# Design review: a nanobody against a DinB family protein

The target, a DinB family protein from Actinomycetes (possibly a single domain): MTEQFRVDPPTVADERAMLQGYLDFHRGTLLWKLSGLTDEQLVQRAVDPSSMSLIGLVRHMSEVEKYWFHRALAGHDSPPKYWSAEFPDGDFDHVDPAIVAEDLEDFRQIVKTSDALAANYALADTFLRPGQEPPHSLRYLYMHMIQEYARHNGHADLLRQRLDGATGE

The starting binder, a 117-residue nanobody (VHH): QVQLQESGGGLVQPGGSLRLSCAASGSISNVLAFGWYRQAPGKQREPVAISIPGLPPKYAEPVKGRFTISRDNAQNKVYLQMNSLKPEDTAVYYCWLKSPSEIGVSWGQGTQVTVSS

Predicted complex (target, then binder):
Amino acid sequence: MTEQFRVDPPTVADERAMLQGYLDFHRGTLLWKLSGLTDEQLVQRAVDPSSMSLIGLVRHMSEVEKYWFHRALAGHDSPPKYWSAEFPDGDFDHVDPAIVAEDLEDFRQIVKTSDALAANYALADTFLRPGQEPPHSLRYLYMHMIQEYARHNGHADLLRQRLDGATGE
Amino acid sequence: QVQLQESGGGLVQPGGSLRLSCAASGSISNVLAFGWYRQAPGKQREPVAISIPGLPPKYAEPVKGRFTISRDNAQNKVYLQMNSLKPEDTAVYYCWLKSPSEIGVSWGQGTQVTVSS
């Protein structure tokens, strides 16, 4: 597993830069929690009875990125990658050491696409989630994504601790 | 986890209709998907219908054209309208939903549907 660098969020910046910085910090934290582990460790469900694994969380966040930035904000036809009607937990259930590198590269590309799409909008711009009221702003979307990553990075902390004893943010 | 409770099952004659309801303990507006599974006696659970926000709903071939999935976000309910019921539709029906903030899919406890003369 290649070591990952995290970039601290800015302490003073305009609102857009602050939101992007915190989102990027949490995206980087998720990947950093995988550093130094083997592919076999990355697929382990280390907190029984939960089905979560570190690579499962990455696959899950790829789906959350696709939902919010690709489908909801940008209106793209971006169907789920890892789960389906037949396998509704496929993001967590179908982890495999042999495809960890592919899953990580897919996450990086999904995030890159998310940022490219978001760049076409101002924070105050609104959109309708598919089949949903009320409208949401891009500002809300950034805050929500930060919340989602922060929650799942907490899960990643516990998984990492169970795998090799490492602690900390 | 959101708690799910199905209702609206029962005994119905062939050709009849039922509307299953699934009440969620919290908001369903943020879900990535919701759907229905069924399990007939002696068989494995099988998908019936799925709705992925922003995409057309999908149905299993045996029920296509007869069943319709929907939801009411204000009431936090998911529905399955079942028309032209056949004895082969006899099963326990389970609702489920997938949330971005939760690990794993949430399942209901199931409601029995029996199609029999």

The site combines target helices, bearing H60, V64, Y67, R151 and H152, with loops bearing W83, A85, P88, D89 and R129. All three CDRs and part of the binder's framework meet it. Numbering is sequential along each chain, with no antibody scheme applied.

All structures and effects below are predicted by a model and have not been verified by experiment. Each mutant is built on and compared with the incumbent, the best design so far.

## 1. A33G

The calculation strongly favors A33G in CDR1, and it becomes the incumbent. Alanine rests on target W83, whereas glycine only grazes it. Binder I50 and W96 now pack against that ring, and binder L32 leaves it. Removing the methyl group probably lets the tryptophan settle among larger hydrophobic partners.

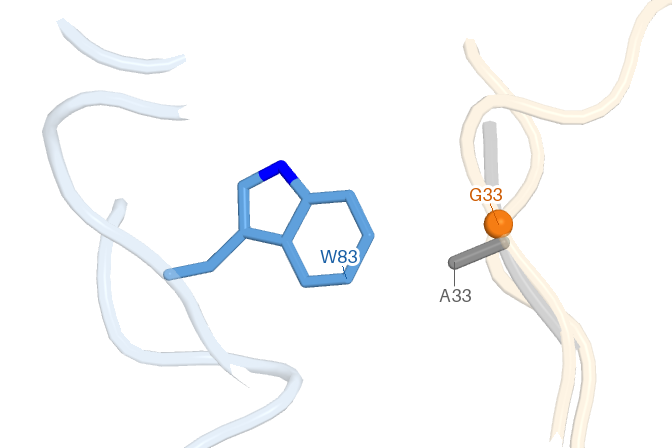
A33G beside target W83, with the old side chain gray, the new one orange and target residues blue. Throughout, dashed lines are the polar contacts of just the one model drawn; some don't hold up in repeat predictions, and the text doesn't count them.

## 2. I52T

I52T in CDR2 is disfavored. Threonine meets target P80 and W83 just as isoleucine does, so the contacts offer no clear explanation. A smaller, more polar side chain may cover these rings less well, at least in this background.

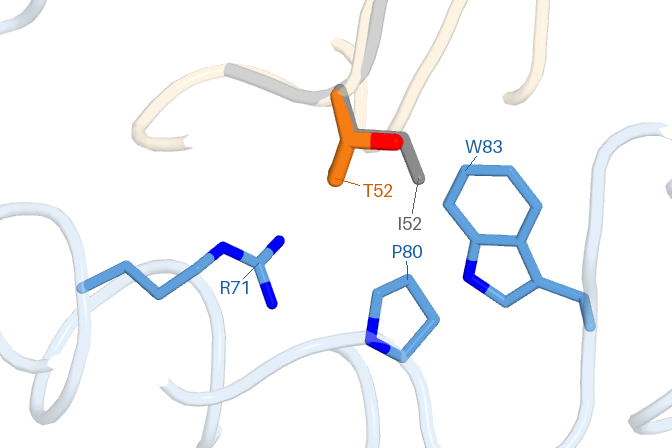
I52T with target R71, P80 and W83.

## 3. G33I

G33I is strongly disfavored by the calculation. Isoleucine restores direct packing on target W83, but the pose shifts. Binder L32 trades target V64 for W83, while hydrogen bonds break between binder N30 and target R129 and between binder Y37 and the target A85 backbone. The branched side chain seems to fit only by displacing the nanobody.

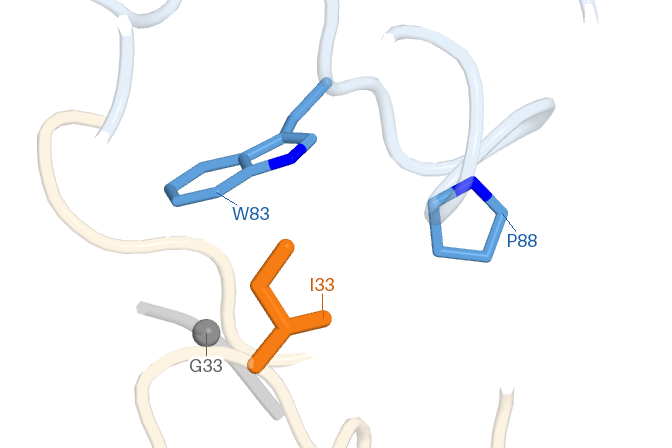
G33I with target W83 and P88.

## 4. S101P

In CDR3, S101P is heavily disfavored. Serine hydrogen-bonds through its backbone to target R151. Proline keeps that bond, adds one to target H152 and packs on target E148 and R151, and the framework gains bonds to target P130 and G131. These gains leave the result unexplained, though proline's restricted backbone may suit the loop poorly.

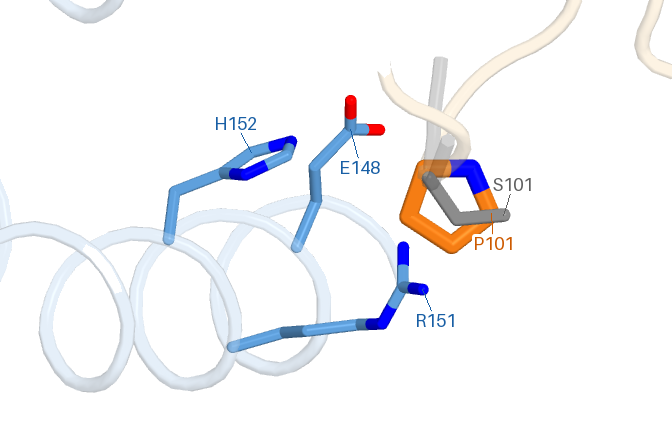
S101P with target E148, R151 and H152.

## 5. S99G/G104S

The calculation strongly disfavors the CDR3 pair S99G/G104S. Binder position 99 stays at the fringe of target H60, and 104 still skims target D89 but no longer F92. The larger changes lie between them: binder P100 loses target V64, I103 loses target H155, and S101 exchanges its backbone bond to target R151 for packing there and a bond to E148. Moving a glycine plausibly reshapes the loop, but neither substitution is isolated.

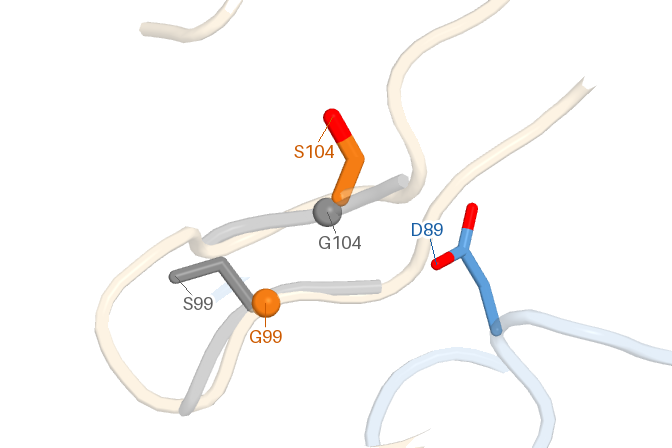
S99G/G104S with target D89.

## 6. P53L

P53L in CDR2 is disfavored by a wide margin. Like proline, leucine packs on target Y67 and forms a backbone hydrogen bond to target R71. Elsewhere, binder I50 loses target W83 and binder S101 gains packing on target R151. With the local contacts preserved, the cost may lie in losing proline's hold on the loop's shape.

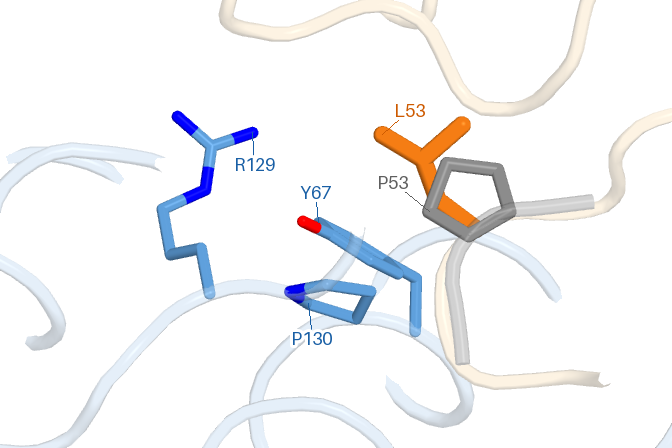
P53L with target Y67, R129 and P130.

## 7. G33W

The calculation strongly disfavors G33W. Where glycine leaves room beside target W83, tryptophan yields no reliable pose, so its contacts cannot be interpreted. Together with alanine and isoleucine, it suggests that this position is best left without a side chain.

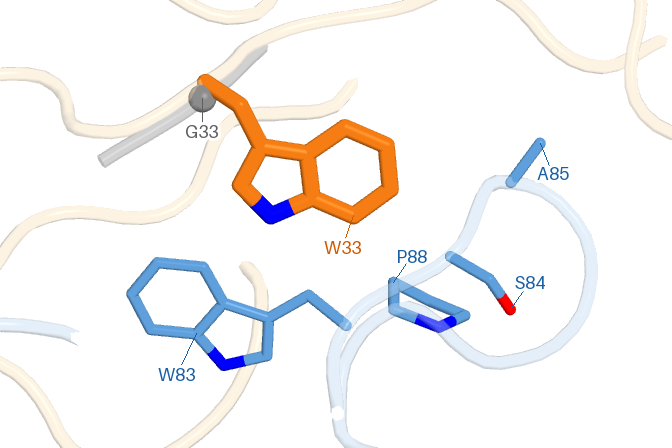
G33W with target W83, S84, A85 and P88.

## 8. I50F/L55Q

I50F/L55Q, both in CDR2, is strongly disfavored. Phenylalanine keeps isoleucine's contact with target A85 but loses W83. Leucine lies across target R71, D77 and P79; glutamine keeps P79 and hydrogen-bonds to D77, but gives up R71. Binder P53 also loses its bond to target R71. The new polar contact apparently cannot repay the lost packing, though either substitution could be responsible.

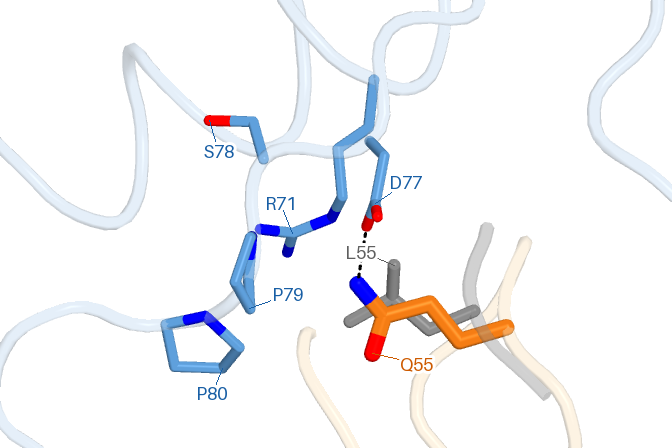
The L55Q substitution with target R71, D77, S78, P79 and P80.

## 9. S99T/G104L

For S99T/G104L, the calculation is again strongly unfavorable. Threonine, like serine, hardly reaches target H60. Leucine brushes target S51 and D89, where glycine brushes D89 and F92. Such marginal contacts explain little. This mutant shares the loss of binder G104 with mutant 5, hinting that CDR3 needs glycine's backbone freedom there, but position 99 changes in both.

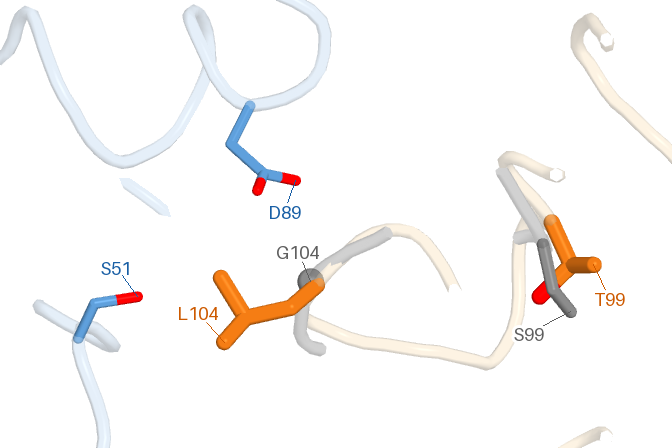
S99T/G104L with target S51 and D89.

## 10. S29G/P53M

S29G/P53M, spanning CDR1 and CDR2, is disfavored by the calculation. Glycine retains serine's backbone bond to target R129 but loses the one to Q132. Methionine keeps proline's contacts with target Y67 and R71, while binder I50 leaves target W83, as it does with P53L. The binder's own R71 also approaches target R129, pairing positive charges. The missing proline may matter again, but its effect cannot be separated from that of S29G.

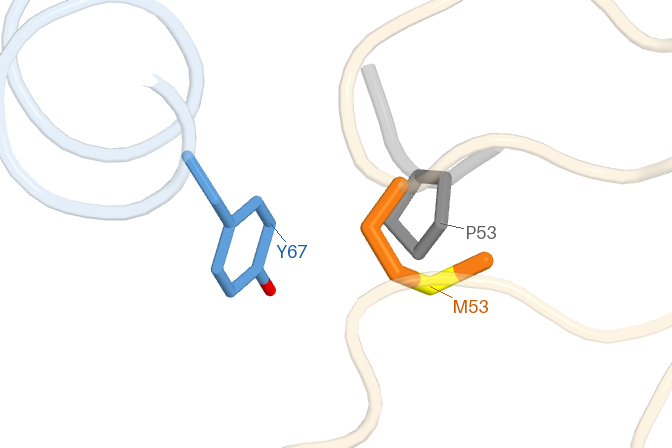
The P53M substitution with target Y67.

## 11. S101G

The calculation disfavors S101G by a large margin. Glycine keeps the backbone bond to target R151 and adds one to E148, so lost contacts are not the explanation. Since both flexible glycine and rigid proline fare badly, serine may best support the conformation this turn needs.

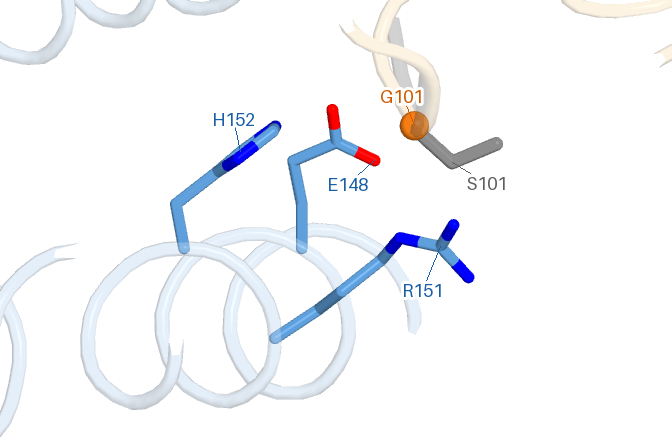
S101G with target E148, R151 and H152.

## 12. S99R

S99R is favored by the calculation and joins A33G in the incumbent. Arginine, like serine, makes only glancing contact with target H60. In CDR1, binder N30 switches its hydrogen bond from target R129 to H144. The contacts do not show why this helps; added positive charge might suit the site's acidic residues, but R99 forms no salt bridge with them.

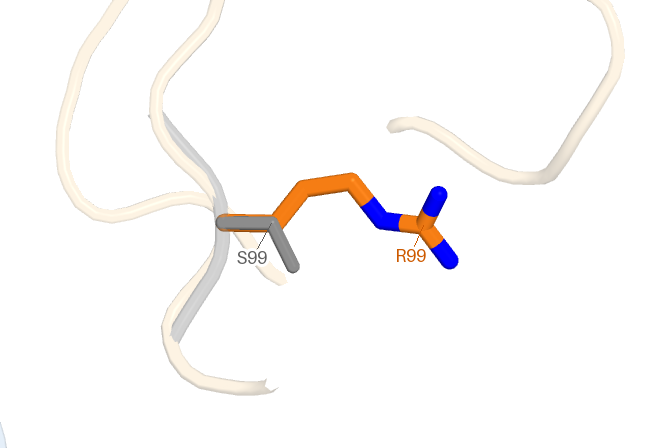
S99R, with no target residue close enough to be drawn.

## 13. I52T/V105S

The calculation favors I52T/V105S, and both substitutions are carried forward. Threonine again preserves packing on target P80 and W83. In CDR3, valine packs on target P88 and D89 and bonds to D89 through its backbone. Serine gives up the packing, keeps that bond and adds a side-chain hydrogen bond to D89. Framework R71 and N73 lose their polar contacts with target E133.

A hydroxyl is a natural partner for aspartate, and I52T alone is disfavored in mutant 2, so V105S is the likelier source of the gain. That remains an inference, because V105S is not tested alone and the background now includes S99R.

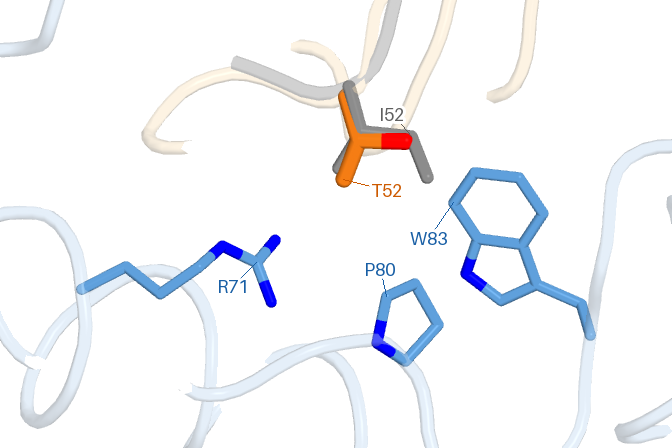
The I52T substitution with target R71, P80 and W83.

## 14. N30D

The calculation is essentially neutral on N30D in CDR1, and the incumbent stands. Aspartate keeps asparagine's packing on target W68 but loses the hydrogen bond to target H144, while binder P100 gains packing on target E148. Either the changes offset each other or the H144 bond contributes little.

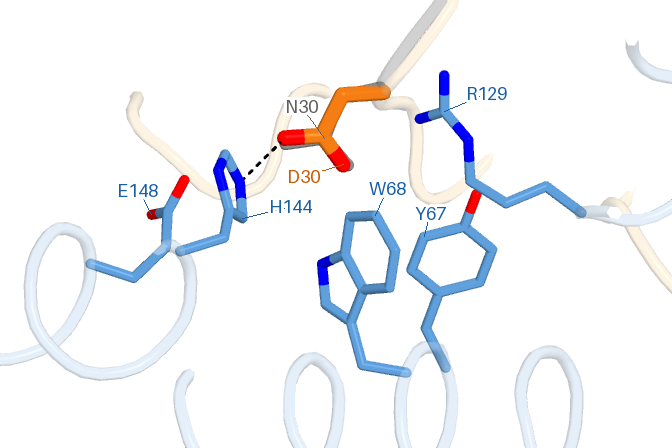
N30D with target Y67, W68, R129, H144 and E148.

## 15. R99I/S105I

R99I/S105I in CDR3 is strongly disfavored. Position 99 remains peripheral to target H60 but loses its charge. Isoleucine at 105 packs on target P88 and D89, forfeiting serine's backbone and side-chain bonds to D89. Binder N30 and L32 also lose target W68 and E63, respectively, although binder I50 regains target W83 and Y37 bonds to the target E86 backbone. Placing a hydrocarbon against aspartate in place of hydrogen bonds is a plausible cost, but removing arginine may contribute too.

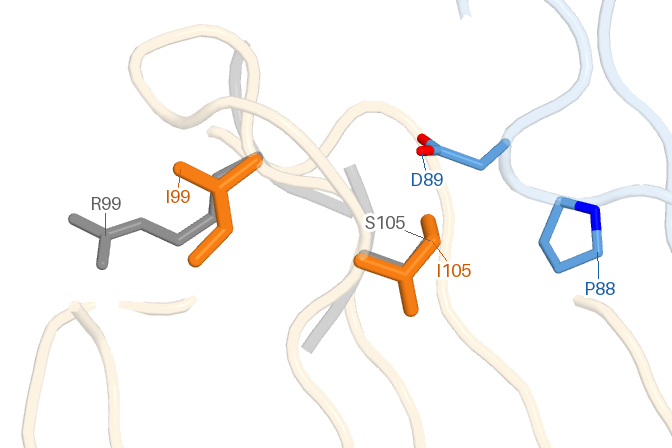
R99I/S105I with target P88 and D89.

## The resulting design

The best design is mutant 13, A33G/I52T/S99R/V105S. The calculation strongly favors it over the start and models its interface with confidence.

Its sequence: QVQLQESGGGLVQPGGSLRLSCAASGSISNVLGFGWYRQAPGKQREPVAISTPGLPPKYAEPVKGRFTISRDNAQNKVYLQMNSLKPEDTAVYYCWLKRPSEIGSSWGQGTQVTVSS

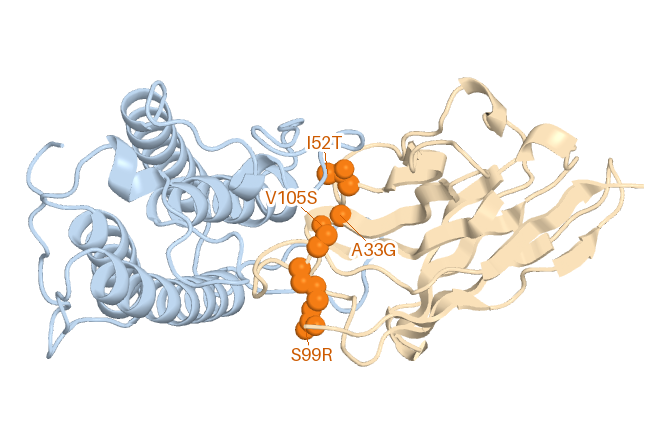
The final complex, with the target pale blue, the binder pale orange and side chains that differ from the start as orange spheres.

## What the target wants

The predictions favor leaving room for target W83. Glycine at binder position 33 does so, with T52, W96 and K98 packing on the ring. Nonpolar side chains cover the neighboring surfaces: binder L32 and P53 on target Y67, I50 on target A85, and L55 on target P79.

Around target D89 and D91, the favored design is polar, with salt bridges from binder K98 and hydrogen bonds from S105 to D89. Binder P100 and S101 present their backbone to target H60, E148, R151 and H152, while I103 packs on target M52, F92 and H155. K98, P100 and I103 are never varied, so their importance is inferred from the structure alone.

The predictions also favor arginine at binder position 99, serine at 101, proline at 53 and, less certainly, glycine at 104. Position 30 accepts asparagine or aspartate, and threonine at 52 has no demonstrated benefit of its own. Avoid bulk at 33, proline or glycine at 101, and probably a hydrophobic side chain at 105. Extra contacts alone are a poor guide here, since several disfavored mutants gain them.